# Reading a nanobody interface, one variant at a time

The target, an exonuclease domain-containing protein or one domain of it: MIVADIEATGLDPKKHSILSIGAVELEHPERQFYGECRMWEGASIMSDALEVNGFTRQECTDPKKHSLEELMQLFLHWINQCEEKTLAGHNVSFDRDFMNDSFARAHIGWHFPYRTLDLHTMAYMDATKRSIAIPHKNERTDLSLDAILSYLGLPEEPKPHIGINGAKYEAEAFSRLLYGKNLLPEFEKYPINHPE

The starting binder, a nanobody of 118 residues: QVQLQESGGGLVQAGGSLRLSCAASGTTSGIQYTGWYRQAPGKEREFVATIFNDGSTLYADSVKGRFTISRDNAKNTVYLQMNSLKPEDTAVYYCAVNLLDVRRYLYWGQGTQVTVSS

Predicted structure:
């Protein structure tokens, strides 16, 4: 299971670029990936996206960062060393669509399969089985990553969303939901509540 | 902070060999991979080779079979062995490391010149 989290310049992979990829292999959590790139030539920036992820417009074009092609080649190499390659994360279809578009732009003949493991779905199932009320907003579930972390007794993801933190927090959440176990050392101090 | 020092560049005839070194000092914990890049005059920087923490390697197609990347963990040094050098390999060679921190970008060395004469 590859738990991945991206940051991007917007919401549409055909218009906007990946800026960063963070990933953790759940079965071997010491295997971690983090990389940043400058946006692909011709990509657009949504100002609201940068406010959320904390990247600056200057960082989006920084020549000291990888090109998109370099980032995707390094990431694929890391993926190929993983024993199990099922993509996972919070609302992970967003990440899959961006990453698969980026593989195609990089002229890489590989992509993630359609099927994914979504943390939102797993949290929904766990809360339902425990008869715990699921928060709603606008007549929909409101299981943000921070809501799921709070549900599990974990701290909120640090803001702004930078570095590998998103992937690490998501991986810890997966381990607690799937196995009732702490995964990463930095989360050992947070108790695990086992349902009876 | 990490600091990188490249060495081993110079002038060599076509068909010759050079070994580049990239010595890392300072806070080197959390290095995920070390890569070599090159930039010829008037061209964009291009990828050459990368070595990952697990010892696996990735090469640009233009250097496969001629260049070998390796690491000495005791010395915090990454090497690029360049064999069968061609005039088109002439460039400034840079090493770069990626650190796994809260927010990280590539840390770059100052570069070392490689000149391959015909």
């Amino acid at each position: 299971m590859i738990v991945a989290d991206i940051e991007a310049t917007g919401l549409d992979p055909k218009k906007h670029s990946i800026l960063s990829i963070g990933a953790v292999e759940l079965e071997h959590p010491e295997r971690q990936f983090y990389g940043e790139c400058r946006m692909w030539e011709g990509a657009s920036i949504m100002s609201d996206a940068l406010e959320v992820n904390g990247f600056t417009r200057q960082e989006c074009t920084d020549p000291k960062k990888h090109s998109l092609e370099e980032l995707m080649q390094l990431f694929l190499h890391w993926i190929n060393q993983c024993e199990e390659k099922t993509l996972a994360g919070h609302n992970v279809s967003f990440d899959r669509d961006f990453m698969n578009d980026s593989f195609a732009r990089a002229h890489i003949g590989w992509h993630f399969p359609y099927r994914t493991l979504d943390l939102h779905t797993m949290a929904y199932m766990d809360a339902t089985k425990r008869s715990i009320a699921i928060p709603h907003k606008n007549e929909r579930t409101d299981l943000s990553l921070d809501a799921i972390l709070s549900y599990l007794g974990l701290p909120e993801e640090p803001k702004p969303h930078i570095g590998i933190n998103g992937a690490k927090y998501e991986a810890e959440a997966f381990s607690r939901l799937l196995y009732g176990k702490n995964l990463l050392p930095e989360f050992e101090k947070y108790p695990i509540n086992h349902p009876e | 902070q990490v600091q990188l020092q490249e060495s081993g560049g110079g002038l060599v005839q076509a068909g010759g060999s050079l070994r580049l070194s990239c010595a890392a000092s300072g806070t080197t914990s959390g290095i995920q991979y070390t890569g070599w890049y090159r930039q010829a005059p008037g061209k964009e920087r291009e990828f050459v080779a990368t070595i990952f923490n697990d010892g696996s390697t990735l090469y640009a197609d233009s250097v496969k079979g001629r260049f070998t990347i390796s690491r000495d963990n005791a010395k915090n040094t990454v090497y690029l062995q360049m064999n069968s050098l061609k005039p088109e390999d002439t460039a400034v060679y840079y090493c770069a490391v990626n650190l796994l921190d809260v927010r990280r970008y590539l840390y770059w060395g100052q570069g070392t010149q490689v000149t391959v004469s015909s």

The site includes a target strand from Q32 to E36, a helical face bearing L74, H77 and W78, and loops around H66 and I164. Numbering runs sequentially along each chain, without an antibody scheme. All structures and changes in binding described here come from computation, not experiment. Each variant is compared with the incumbent, the best design so far.

## D54S

Q: What happens when serine replaces the binder's D54, in CDR2?

A: Predicted affinity decreases. The aspartate forms a salt bridge with the target's R31, whereas serine hydrogen-bonds to the target's Q81. That bond and gains in CDR3 apparently fail to repay the lost charge pair.

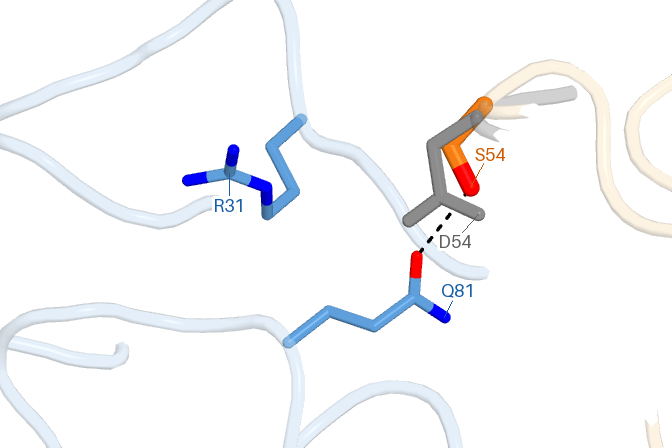
D54S near the target's R31 and Q81, with the old side chain gray, the new one orange and target residues blue. These views use one predicted model apiece and draw its polar contacts as dashes; the text goes by what most predictions agree on, which may be fewer bonds.

## N98L

Q: How does leucine fare in place of N98, in CDR3?

A: It is expected to reduce affinity sharply. Asparagine hydrogen-bonds to the backbone of the target's Y34, while leucine can only rest against that residue. This spot on the strand seems to need a polar partner.

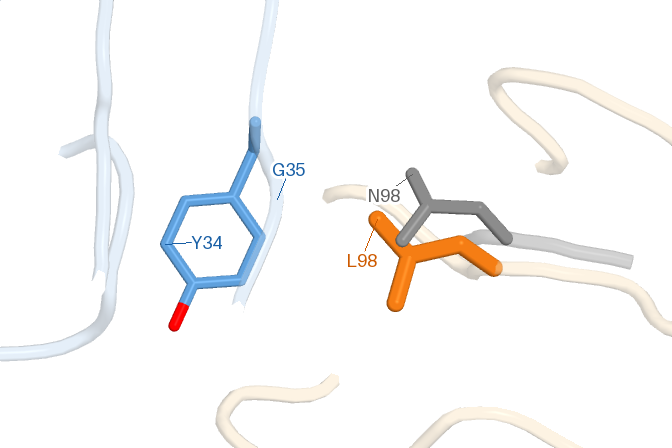
N98L beside the target's Y34 and G35.

## D54N

Q: Can asparagine stand in for the binder's D54?

A: The replacement is computed to be unfavorable. Like serine, it trades the salt bridge with the target's R31 for a hydrogen bond to Q81. Since asparagine nearly matches aspartate in shape, charge is probably what counts.

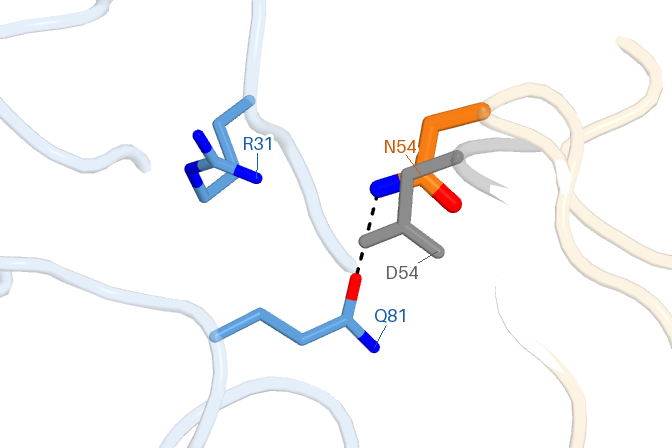
D54N with the target's R31 and Q81.

## R104N

Q: What follows from putting asparagine at the binder's R104, in CDR3?

A: Predicted affinity increases, and R104N enters the incumbent. Neither side chain makes a lasting contact with the target in this comparison, so the contacts leave the gain unexplained.

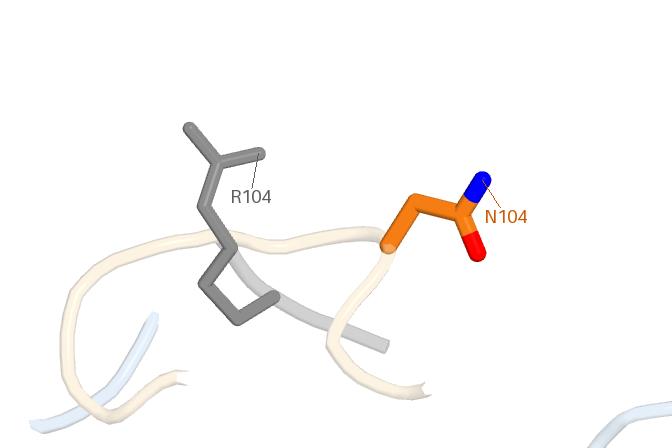
R104N, with no target residue near enough to draw.

## L106P

Q: How does proline do at L106, in CDR3?

A: This variant is expected to be a weaker binder. Leucine lies against the target's K65 and H66, but proline only grazes K64 and H66. The lost packing may outweigh a new hydrogen bond from the binder's N98 to the target's H66.

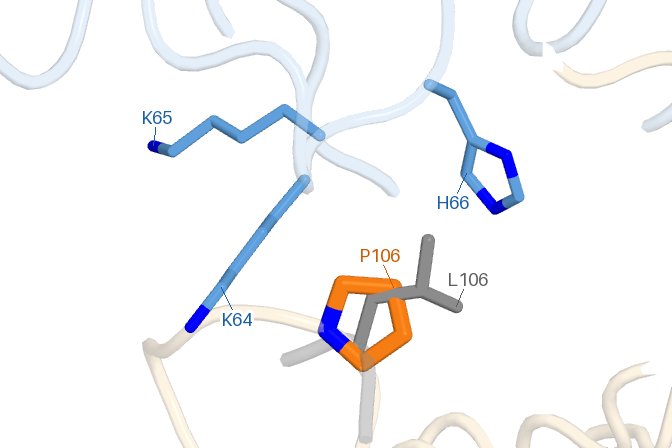
L106P by the target's K64, K65 and H66.

## Y105K

Q: What does lysine do in place of Y105, in CDR3?

A: Predicted affinity is about unchanged, and the incumbent stays. Tyrosine covers the target's Y34, G35, E36 and H66 and hydrogen-bonds to the E36 backbone, while lysine holds no persistent contact. A well-connected residue can evidently contribute little on balance.

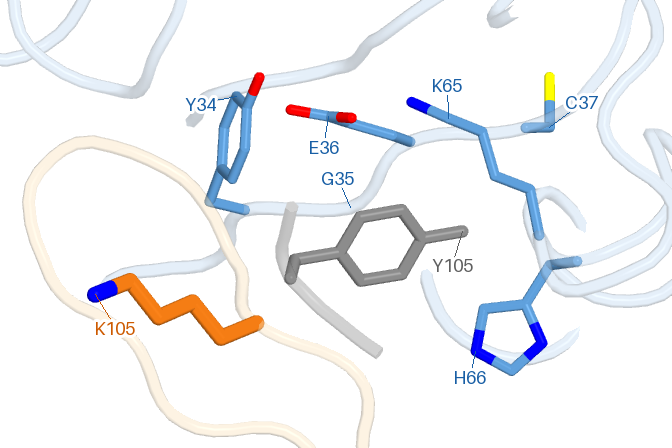
Y105K with the target's Y34 to C37, K65 and H66.

## Q32L

Q: What if the binder's Q32, in CDR1, becomes leucine?

A: This is expected to enhance affinity, and Q32L joins R104N in the incumbent. Both side chains touch the target's F33, but leucine gives up a hydrogen bond to the target's Y34 backbone, and the binder's W108 loses its packing on the target's K64. A nonpolar neighbor may suit the F33 ring enough to compensate.

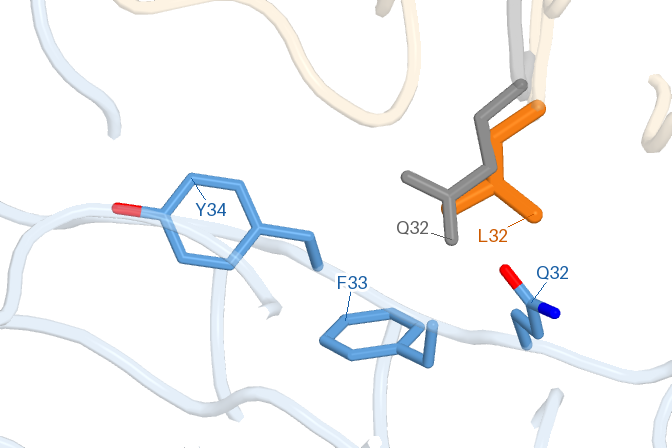
Q32L against the target's Q32, F33 and Y34.

## Y105K with L32 in place

Q: How does Y105K behave in this incumbent?

A: Again the model finds little difference, and the replacement is not kept. Tyrosine's contacts with the target's Y34 to E36 vanish, while the binder's F52 gains one with the target's F33. The repeat supports the idea that this tyrosine is dispensable.

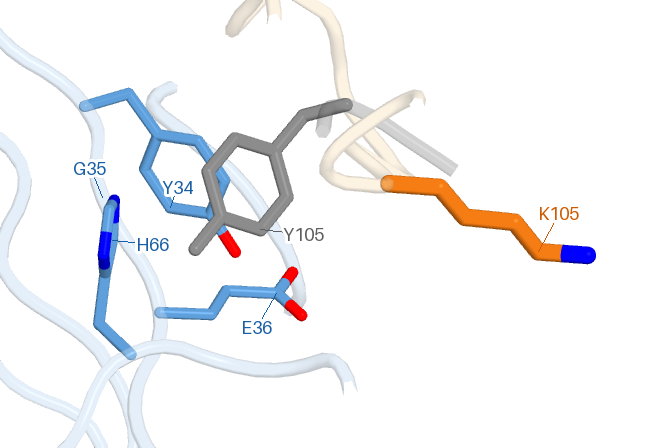
Y105K near the target's Y34, G35, E36 and H66.

## N98H

Q: Does histidine suit the binder's position 98?

A: The variant is less likely to bind, by the model. Histidine hydrogen-bonds to the target's H66 instead of the Y34 backbone, and the binder's L100 loses contact with Y34 as L32 gains it. Both replacements at 98 drop the same backbone bond, suggesting that polarity must come with the right geometry.

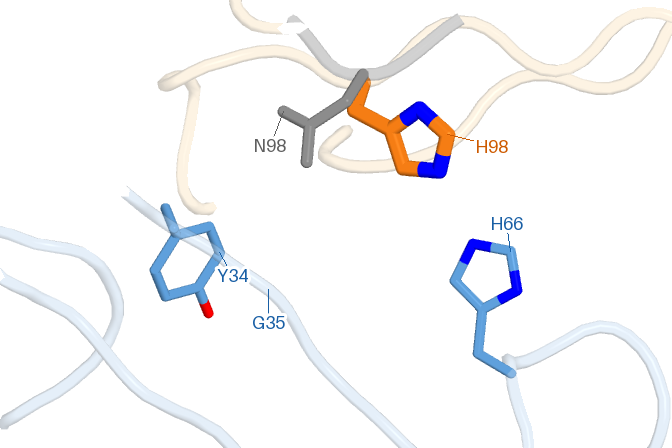
N98H among the target's Y34, G35 and H66.

## D101N and Y105S

Q: What comes of making D101N and Y105S together in CDR3?

A: The pair is computed to be favorable, and both enter the incumbent. At 101, a salt bridge with the target's K168 becomes a hydrogen bond, and contact with I164 goes. Serine at 105 retains only the contact with the target's Y34.

Meanwhile the binder's L32, F52 and L100 gain packing on the target's Y34, F33 and I164, respectively. A closer fit of these nonpolar groups could explain the gain, but neither replacement is tested alone, so neither can take the credit.

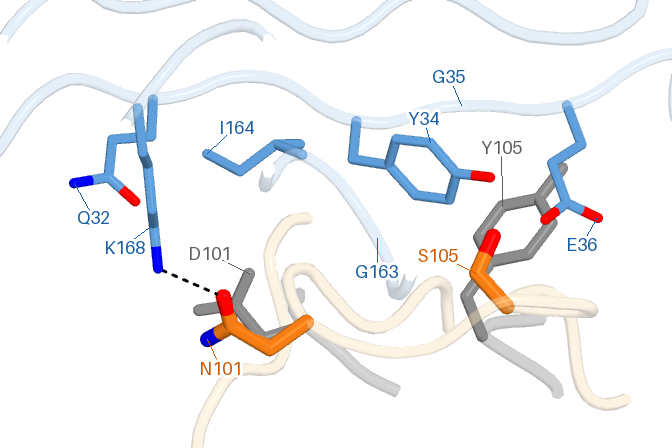
D101N and Y105S with the target's Q32, Y34 to E36, G163, I164 and K168.

## T50N

Q: What is the effect of asparagine at T50, in CDR2?

A: It is computed to be roughly neutral and is not adopted. Either side chain sits against the target's L74, and the binder's S56 adds packing on the target's H77. The position seems to accept either small polar residue.

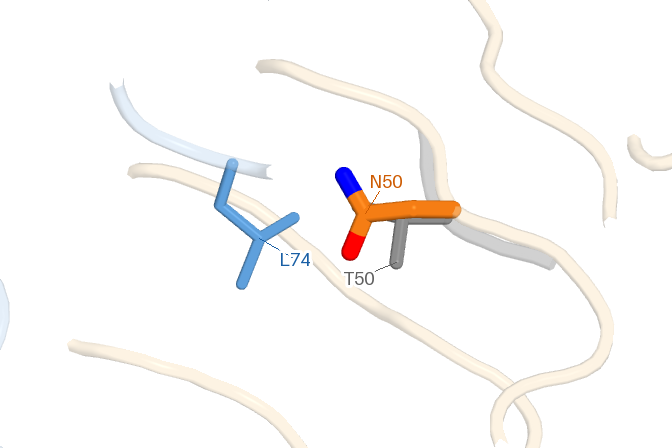
T50N next to the target's L74.

## Y33K

Q: How does lysine fare at the binder's Y33, in CDR1?

A: Predicted affinity decreases. Lysine still reaches the target's L74 but lacks tyrosine's hydrogen bond to H66. Despite gains elsewhere, the binder's L32, T50 and F52 each lose a contact, so the ring may help organize its neighbors.

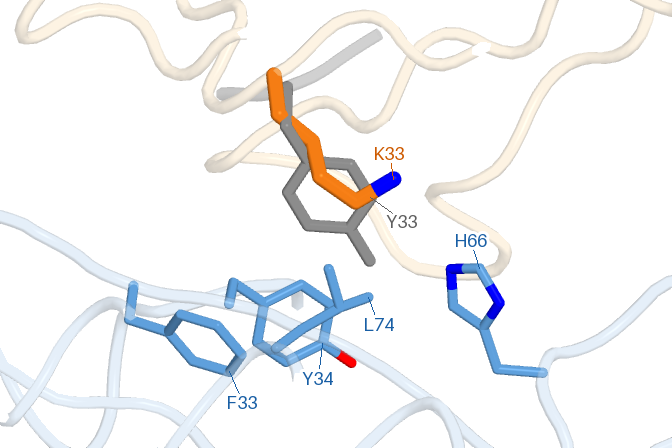
Y33K with the target's F33, Y34, H66 and L74.

## F52Y

Q: What does an added hydroxyl do to the binder's F52, in CDR2?

A: Expected affinity stays about level, so phenylalanine remains. It nestles among the target's F33, L74, H77 and W78, whereas tyrosine keeps the H77 packing and hydrogen-bonds to the L74 backbone. The new bond may offset the lost nonpolar contact.

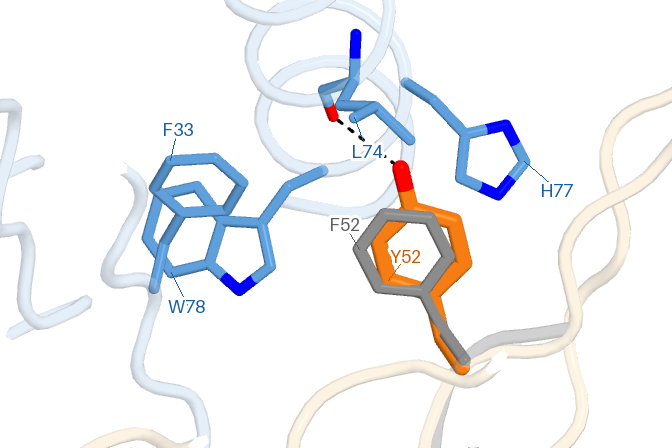
F52Y among the target's F33, L74, H77 and W78.

## D54Y and L106N

Q: What happens with D54Y in CDR2 and L106N in CDR3?

A: The variant is expected to be a much weaker binder. Tyrosine leans on the target's W78 and Q81 but forfeits the salt bridge with R31. Asparagine swaps packing on the target's K65 and H66 for a hydrogen bond to H66. Both losses echo earlier variants, though their shares cannot be separated.

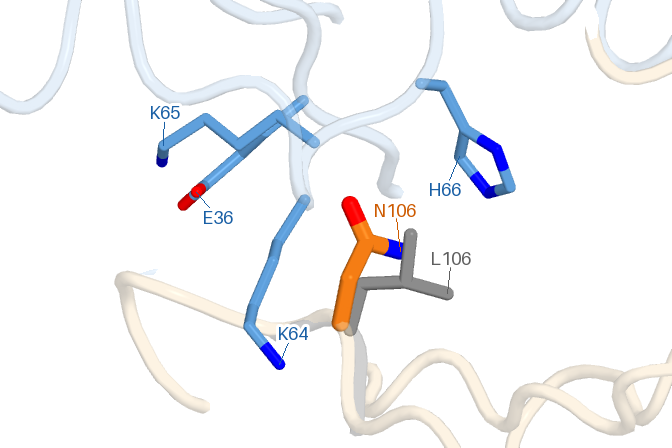
L106N by the target's E36, K64, K65 and H66.

## Y33R

Q: And arginine at the binder's Y33?

A: It is expected to reduce affinity. Arginine touches the target's F33 and L74 and hydrogen-bonds to the Y34 backbone, but the bond to H66 is gone, and the binder's F52 and L100 lose packing on the strand. As with lysine, a flexible, charged chain seems a poor substitute for tyrosine.

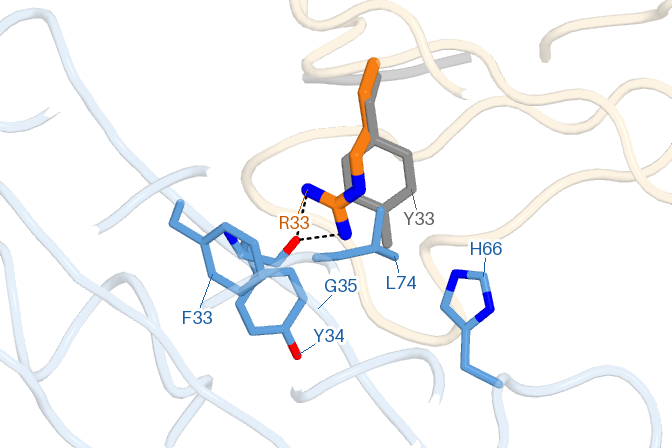
Y33R with the target's F33 to G35, H66 and L74.

## S105R

Q: What if arginine replaces the binder's S105?

A: By the model, the variant is less likely to bind. Serine touches the target's Y34, while arginine lies along K64 and K65 and forms a salt bridge with D62. Repulsion from K64 may contribute, as may the binder's L100 leaving the target's I164. Lysine was tolerated at 105 earlier, so positive charge alone is an unlikely explanation.

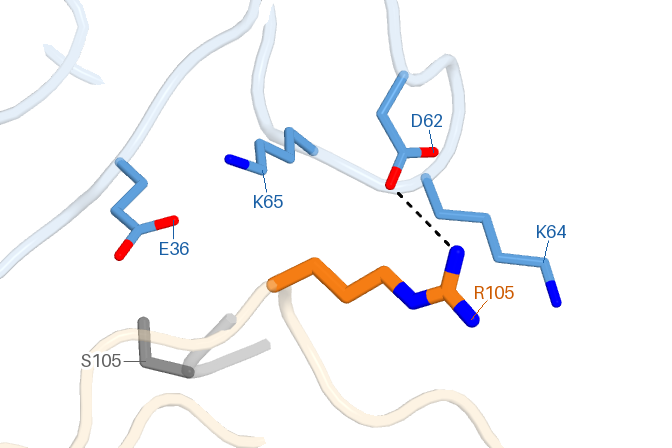
S105R, with the old binder laid onto the new pose, near the target's E36, D62, K64 and K65.

## L32A and R103L

Q: How do L32A in CDR1 and R103L in CDR3 do together?

A: The combination is computed to be unfavorable. Alanine hardly reaches the target's Y34 and leaves F33, both of which leucine covers. At 103, leucine touches the target's G54, F55 and I162 but loses arginine's salt bridge with E59 and hydrogen bond to the G54 backbone. Either replacement, or both, could be responsible.

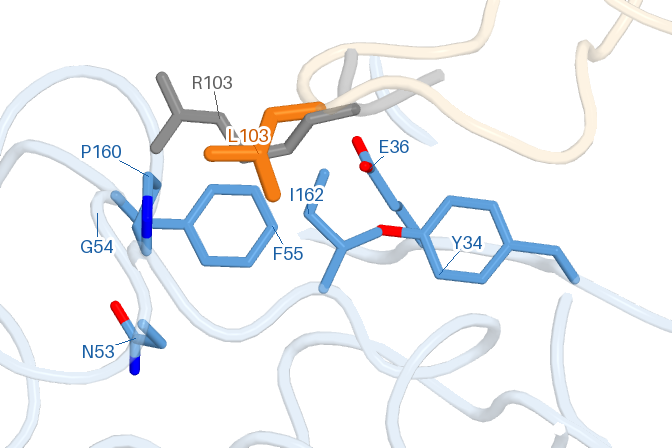
R103L with the target's Y34, E36, N53 to F55, P160 and I162.

## The resulting design

The best design carries Q32L, D101N, R104N and Y105S: QVQLQESGGGLVQAGGSLRLSCAASGTTSGILYTGWYRQAPGKEREFVATIFNDGSTLYADSVKGRFTISRDNAKNTVYLQMNSLKPEDTAVYYCAVNLLNVRNSLYWGQGTQVTVSS

It is expected to be a much stronger binder than the start, and its interface is modelled with confidence. In this complex the binder's N104 hydrogen-bonds to the target's E59 and K65, and through its backbone to E36, contacts not seen when it was introduced.

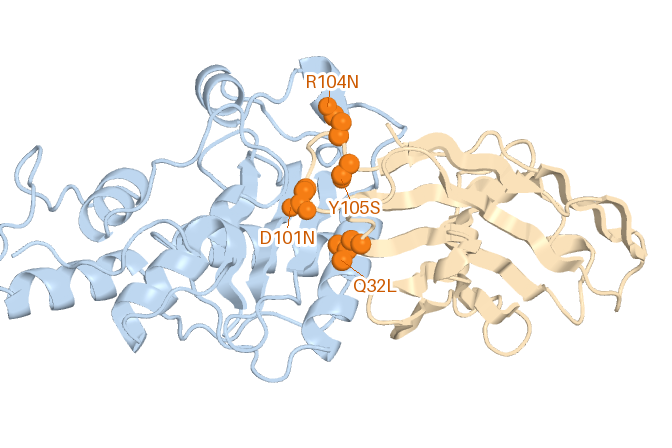
The final complex, with the target pale blue, the binder pale orange and side chains that differ from the start as orange spheres.

## What this target wants

The predictions favor nonpolar cover for the target's F33, Y34 and helical face, supplied by the binder's L32, an aromatic ring at 52 and the unvaried L100. They also favor well-placed polar anchors: aspartate at 54 for the target's R31, asparagine at 98 for its Y34 backbone, and tyrosine at 33 for its H66.

In CDR3, they favor leucine at 106 against the target's K65 and H66, asparagine at 104, and N101 together with S105. Keeping R103 opposite the target's E59 looks prudent, though it is never changed alone.

By the model, the things to avoid are an uncharged residue at binder position 54, leucine or histidine at 98, lysine or arginine at 33, proline at 106 and arginine at 105.